The target is the META domain-containing protein from a Flavobacteriales bacterium.

Target sequence: MKTTSIALLLLITLTANKCVNKAGPDLAAMKEKKWVVETLNGLRPELPDGAERPWLKLAGDQLQGFGGCNSLMGSYVLDGEKLSFSGIGSTKKYCEGIQPTENAVKEMLGKVDSFKLDGDQLRLLGSGKELAALRGE

Starting binder sequence: EDLLELLRRNYRHYQNIQNQLDYIVNNDDDFSFEFTDEDFTFTFDGDGDIEIEFDAEEDDEEAEQRRLFQQFIRRLLRRYQRQFRRKLQ

Predicted structure:
Amino acid sequence: MKTTSIALLLLITLTANKCVNKAGPDLAAMKEKKWVVETLNGLRPELPDGAERPWLKLAGDQLQGFGGCNSLMGSYVLDGEKLSFSGIGSTKKYCEGIQPTENAVKEMLGKVDSFKLDGDQLRLLGSGKELAALRGE
Amino acid sequence: EDLLELLRRNYRHYQNIQNQLDYIVNNDDDFSFEFTDEDFTFTFDGDGDIEIEFDAEEDDEEAEQRRLFQQFIRRLLRRYQRQFRRKLQ
């Protein structure tokens, strides 16, 4: 009777699926990677020609980044699909044509409460809405 | 218990600010800095005054602890001002 063997295989498969932890390798792959901002609130940021795009990195237990003009730094808390940033520090340079984008990045960081990761695309969410889409390099 | 939470939060702020100042000193030519969190902000010019502002509060104990924390942050910032000035030589 092969019915017992099929049931056992199904049981093992179900158990393996329940053991999958969302805090596993996907979250580890998110850290130490440069995430370049593609959109803010669904719109591509307006930047001068040749300007470096804003980016974020989860470096160890710290947030590192670039707002388009100034370095960005801070802390993050990452727990399952929950993500929040706090203690945001920044240099105070002025760059013509970039300040609206940089201000939008800082504002977005203050509103993030979760994320979705799909390969090399990171979406940052807040209050049920996509605040930013970023691409890994 | 409320006091313990405040002290833990201040310690995390202190460590966070120190890490950020280390990054700036090693990676940036212009030591002008702004820090913002939910309950306080400060600005820092490399050779200027240090301005610290906390959110409004009504608790005298919390206000005293914030004043002490402000003193610790000022000492930290002055140490990094000296370090940055030495690098400019």

Every structure and every verdict on binding here comes from computation, not measurement.

The first variant combines I24Y, F33D and F35W, and is expected to reduce affinity sharply. In the starting binder, Ile24 on the first helix touches target Met73 and Thr91. On the first strand, Phe33 lies against target Met73, Gly89 and Ser90, and Phe35 against Gly87. The variant cannot be placed reliably on the target. A charge beside the nonpolar Met73 is a plausible problem, though either enlarged side chain could contribute.

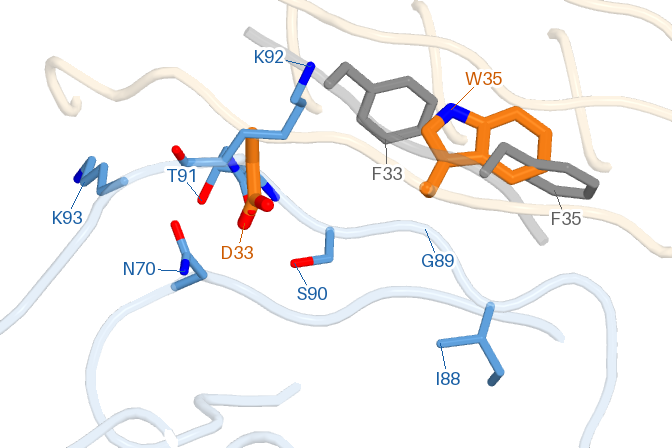
F33D and F35W overlaid on the earlier pose near target Ile88 to Lys93, with old side chains gray, new ones orange and target residues blue. Only one of the repeated predictions is pictured each time, with dashes for its possible hydrogen bonds; the text follows the consensus of the predictions, so the two can differ.

With N19D, Y23R and F35L, predicted binding is much weaker. The first two swaps alter the binder helix where Asn19 meets target Gln62 and Tyr23 meets Gln64 and Met73. Losing two aromatic rings may cost packing, but with no dependable model of the complex, the cause stays open.

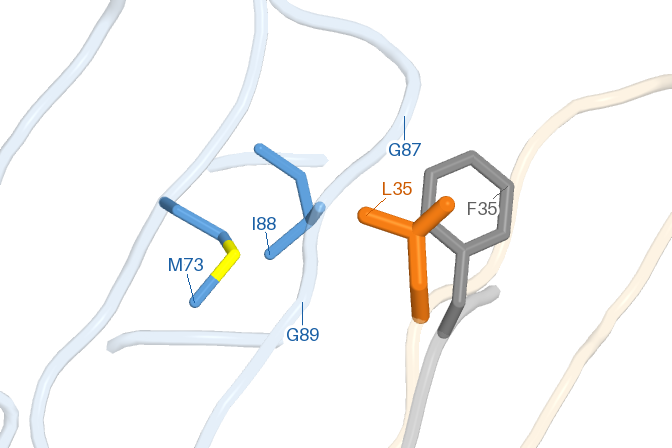
F35L beside target Met73, Gly87, Ile88 and Gly89.

Together, Q20M, D28S and F35T are predicted to diminish binding. Binder Gln20 originally hydrogen-bonds to the backbone of target Gly87 and Gly89, while Asp28, in a binder loop, forms a salt bridge with target Lys93. Methionine and serine cannot reproduce those interactions, although the variant's placement is too uncertain to show what happens instead.

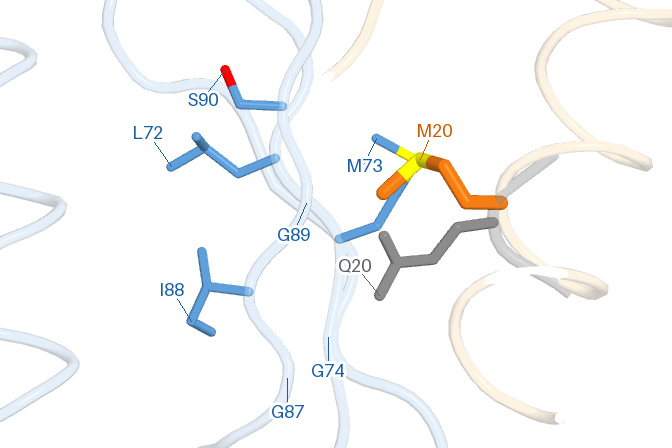
Q20M overlaid on the earlier pose, near target Met73, Gly87 and Gly89.

F35T alone leaves predicted binding about the same. Threonine rests against target Gly87 as phenylalanine did, suggesting that this strand position needs no ring. Elsewhere, gains and losses seem to balance: binder Arg12 reaches target Val77, for example, while Ile24 leaves target Met73 and Thr91. The swap is not kept.

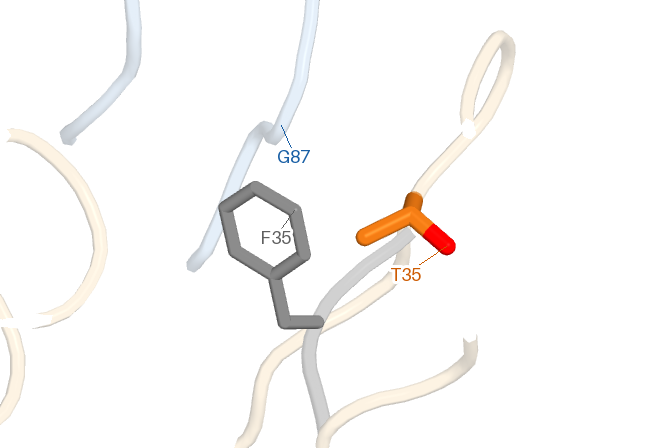
F35T beside target Gly87, with the old binder overlaid on the new pose.

D37T is expected to have little effect on affinity. Asp37, on the binder's first strand, touches target Gly87 and hydrogen-bonds to its backbone, whereas threonine only grazes it. That bond therefore appears dispensable.

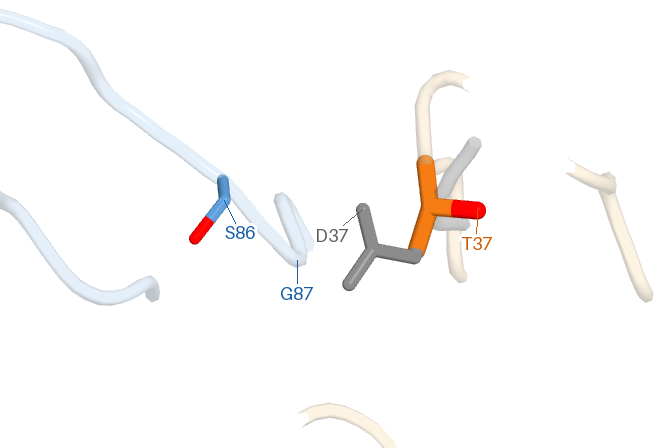
D37T next to target Ser86 and Gly87.

For Q20M by itself, predicted binding is essentially unchanged. Methionine keeps the contact with target Met73 but gives up the hydrogen bonds to Gly87 and Gly89, and the binder shifts. Nonpolar contact between the two methionines may compensate. Since Q20M and F35T are each tolerated, the earlier triple's decline points to D28S or to the combination.

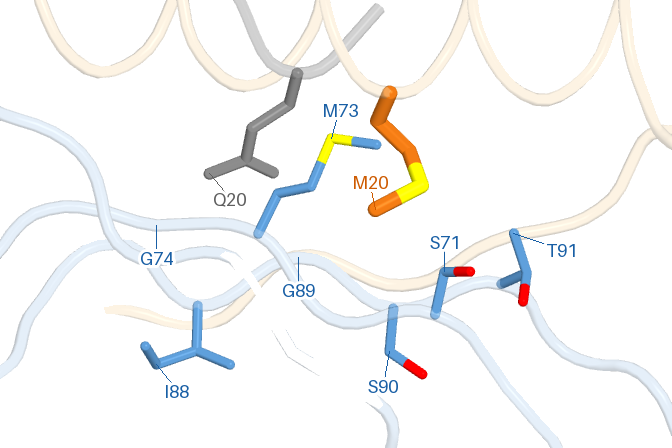
Q20M among target Met73, Gly74, Gly89 and their neighbours.

The swaps S32P, F33E and E34D are predicted to diminish binding greatly. Binder Ser32 and Glu34 normally pair backbone to backbone with target Lys92 and Ser90, as neighbouring strands do in a sheet. No reliable bound structure emerges. Proline, which lacks a backbone NH, could disturb that pairing, and glutamate puts a charge where Phe33 covered target Met73.

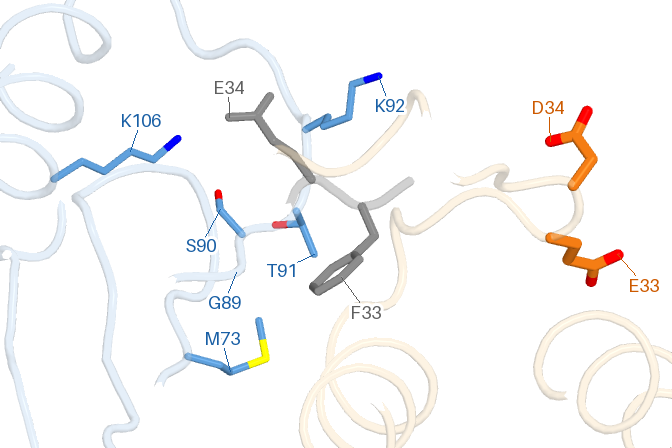
F33E and E34D overlaid on the earlier pose, near target Met73, Ser90, Lys92 and Lys106.

I24S is expected to reduce affinity. Isoleucine reaches from the binder helix to target Met73 and Thr91, and with serine the binding arrangement becomes uncertain. Those contacts vanished harmlessly with F35T, so the nonpolar bulk of Ile24 may matter for another reason, perhaps bracing the helix against the binder's own strand.

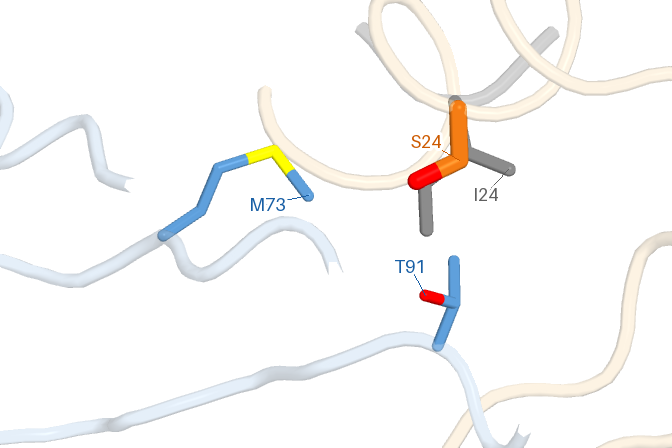
I24S facing target Met73 and Thr91.

After D37Y, predicted binding is far weaker. The model no longer settles on a placement for the binder. Because threonine dropped the hydrogen bond to target Gly87 without penalty, the likelier difficulty is fitting a large ring at this spot.

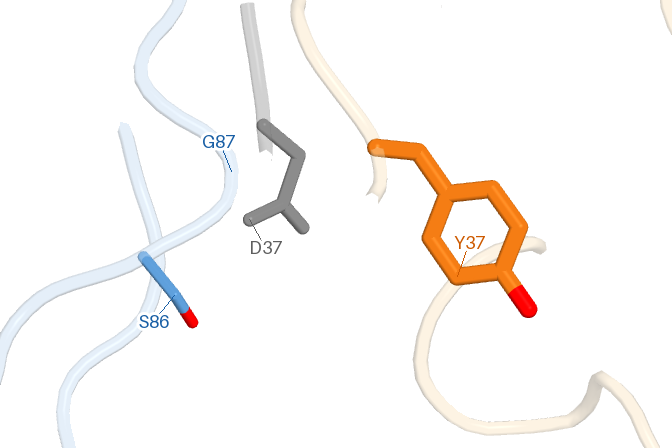
D37Y overlaid on the earlier pose, by target Ser86 and Gly87.

Combining N19D, Y23Q and E34S leaves expected affinity roughly level. Binder Asp19 loses touch with target Gln62, and Gln23 holds target Met73 but not Gln64. Ser34 preserves both the backbone bond to target Ser90 and the contact with Lys92, as fits a pairing made through the main chain. The salt bridge from binder Asp28 to target Lys93 also disappears, so it seems not to be essential.

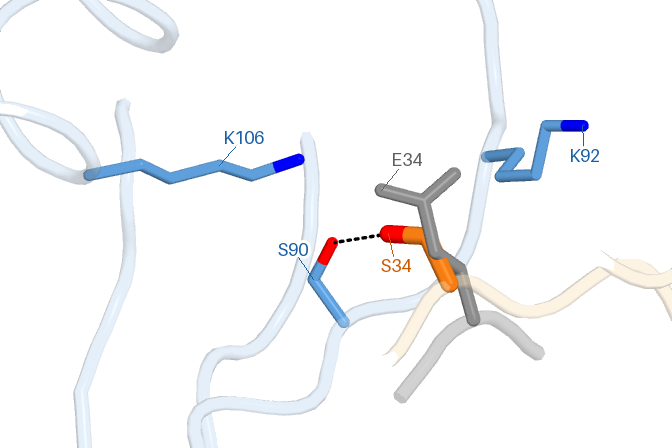
E34S with target Ser90, Lys92 and Lys106.

A variant carrying F33T, E34W and D45E is expected to reduce affinity severely. Its position on the target is unresolved. Binder Asp45, on the second strand, had no stable target contact, so suspicion falls on the first strand, where threonine offers target Met73 less surface and tryptophan adds bulk near Lys92. All three variants replacing Phe33 have fared badly, though none changes it alone.

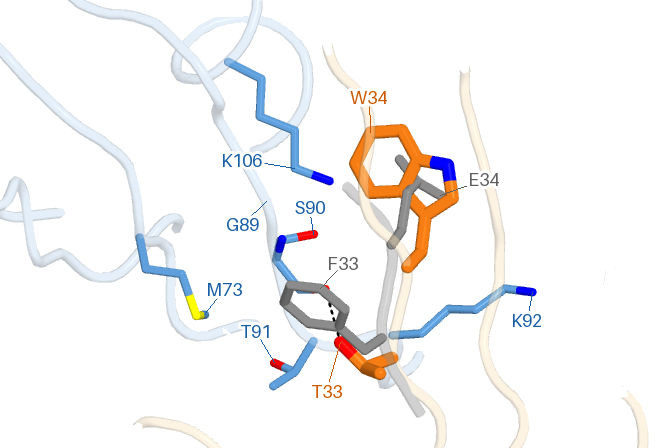
E34W and F33T near target Met73, Ser90, Lys92 and Lys106.

Predicted binding is weaker with N19M, Y23D and E34N. These same binder positions accepted other swaps, so the particular replacements seem to matter. Aspartate at 23 may suit target Met73 less than tyrosine or glutamine does, and asparagine at 34 is a poor strand former, but there is no trustworthy complex to check either idea against. The working design is still the starting sequence.

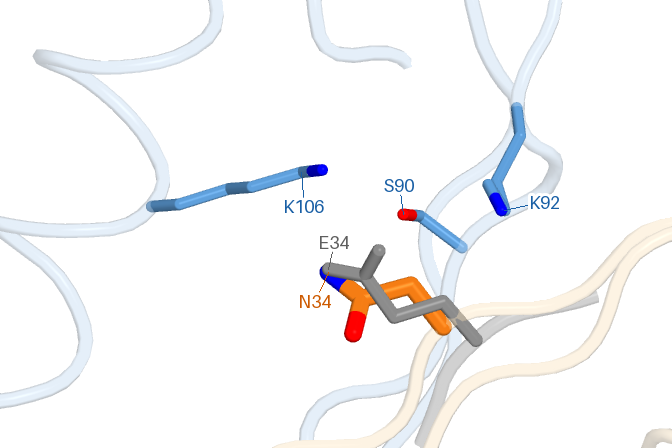
E34N alongside target Ser90, Lys92 and Lys106.

T43D is predicted to boost binding. Thr43, on the binder's second strand, only brushes target Lys92. Aspartate sits against that lysine and forms a salt bridge with its positive tip, which probably explains the gain. T43D enters the working design.

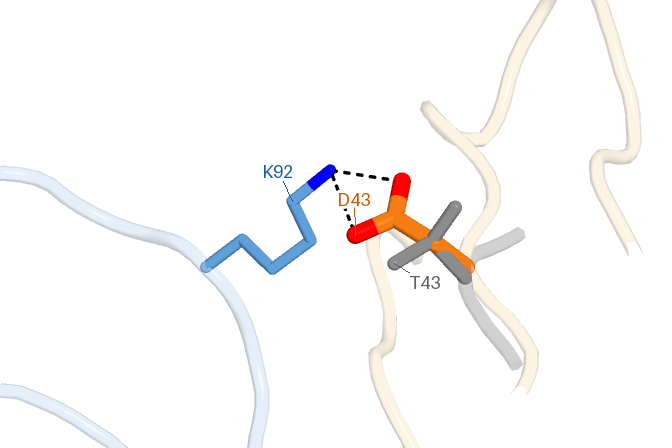
T43D opposite target Lys92.

Adding S32L is expected to reduce affinity. Leucine in this binder loop still touches target Lys92, but the backbone hydrogen bond between them is gone. The helix loosens too, with binder Asn19, Tyr23 and Ile24 losing target Gln62, Gln64 and Thr91, respectively. In this setting, the swap seems to unsettle how the binder sits.

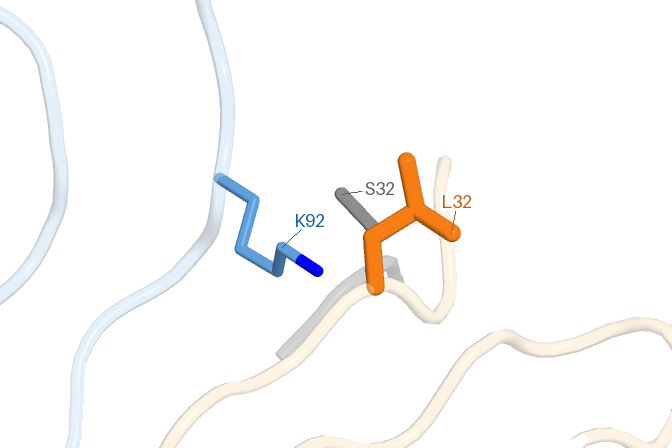
S32L beside target Lys92.

When N19R, S32L and F44I arrive together, predicted binding is much stronger. Binder Arg19 maintains the contact with target Gln62, and this time Leu32 both touches target Lys92 and keeps the backbone bond. On the second strand, Ile44 gives up phenylalanine's marginal contact with that lysine. Binder Asn16 gains target Gly74 and Phe33 gains Thr91, while Tyr23 loses target Gln64 and Ile24 loses Met73 and Thr91.

Since S32L alone was unfavorable, N19R, F44I or both apparently make the difference, perhaps by adjusting how the helix and strands sit together. The contacts do not fully account for so large a gain. All three swaps join the working design.

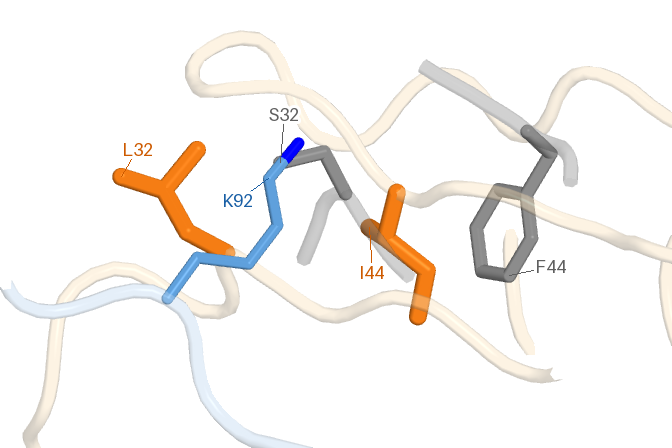
S32L and F44I near target Lys92, with the old binder overlaid on the new pose.

L7A is predicted to diminish binding markedly. Neither residue has a stable target contact from this early position in the first helix. Yet binder Phe33 loses target Met73 and Thr91, and Asn16 loses Gly74, even as Ile24 regains Met73. Leucine may support the fold that positions the interface, and it stays.

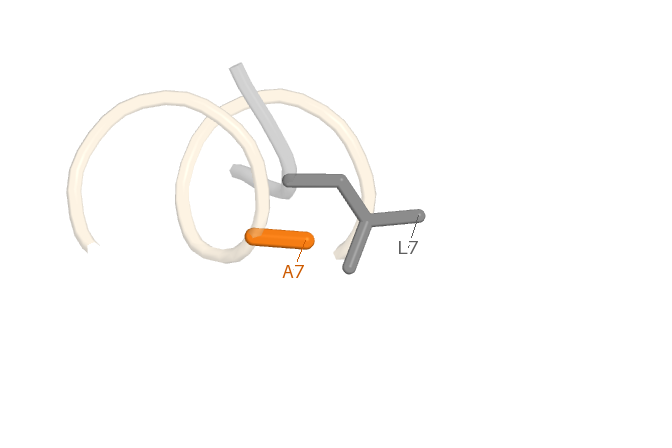
L7A with the old binder overlaid on the new pose and no target residue close enough to draw.

With A63Q, expected affinity hardly moves. The position lies on the binder's second helix, where neither alanine nor glutamine engages the target steadily, so a longer polar side chain seems to make little difference. The swap is not carried forward.

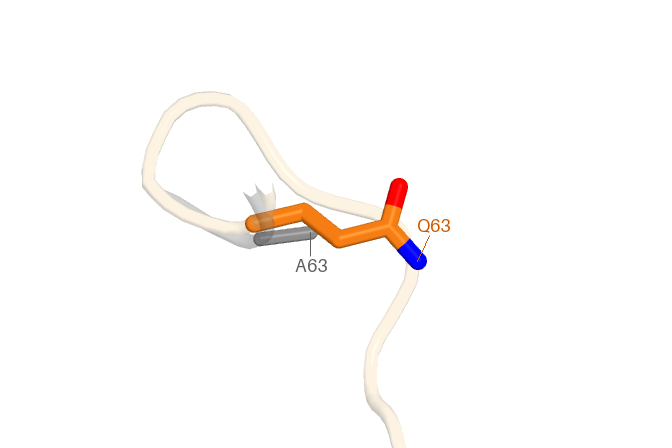
A63Q, with no target residue near enough to show.

The best design overall carries N19R, S32L, T43D and F44I. Its interface is modelled with confidence, and its predicted binding is much stronger than that of the starting binder.

Final binder sequence: EDLLELLRRNYRHYQNIQRQLDYIVNNDDDFLFEFTDEDFTFDIDGDGDIEIEFDAEEDDEEAEQRRLFQQFIRRLLRRYQRQFRRKLQ

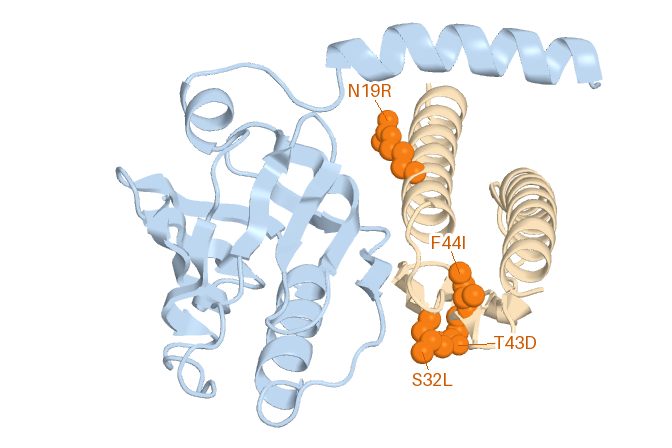
The final complex, with the target pale blue, the binder pale orange and the side chains that differ from the start as orange spheres.

For this target, the predictions favor a binder that pairs its backbone with the stretch from Ile88 to Lys92, using binder positions 32, 34 and 36. Around target Met73, they favor a large nonpolar ring at binder position 33 and uncharged side chains with some reach at 20 and 23. Binder Asn16 and Gln20 add hydrogen bonds to the target backbone, although methionine is tolerated at 20. Acidic side chains suit the nearby lysines: binder Asp43 pairs with target Lys92, the one gain traced to a single swap, and Glu34 pairs with target Lys106 in the final model. Binder Arg19, Leu32 and Ile44 are favored as a set, and threonine is acceptable at 35 or 37.

The predictions argue against a bulky ring at binder position 37, against Leu32 without its companion swaps, and against shrinking Ile24 or Leu7, which may support the interface from within the binder. On the less direct evidence of combined swaps, they also discourage a charged or small polar replacement for Phe33.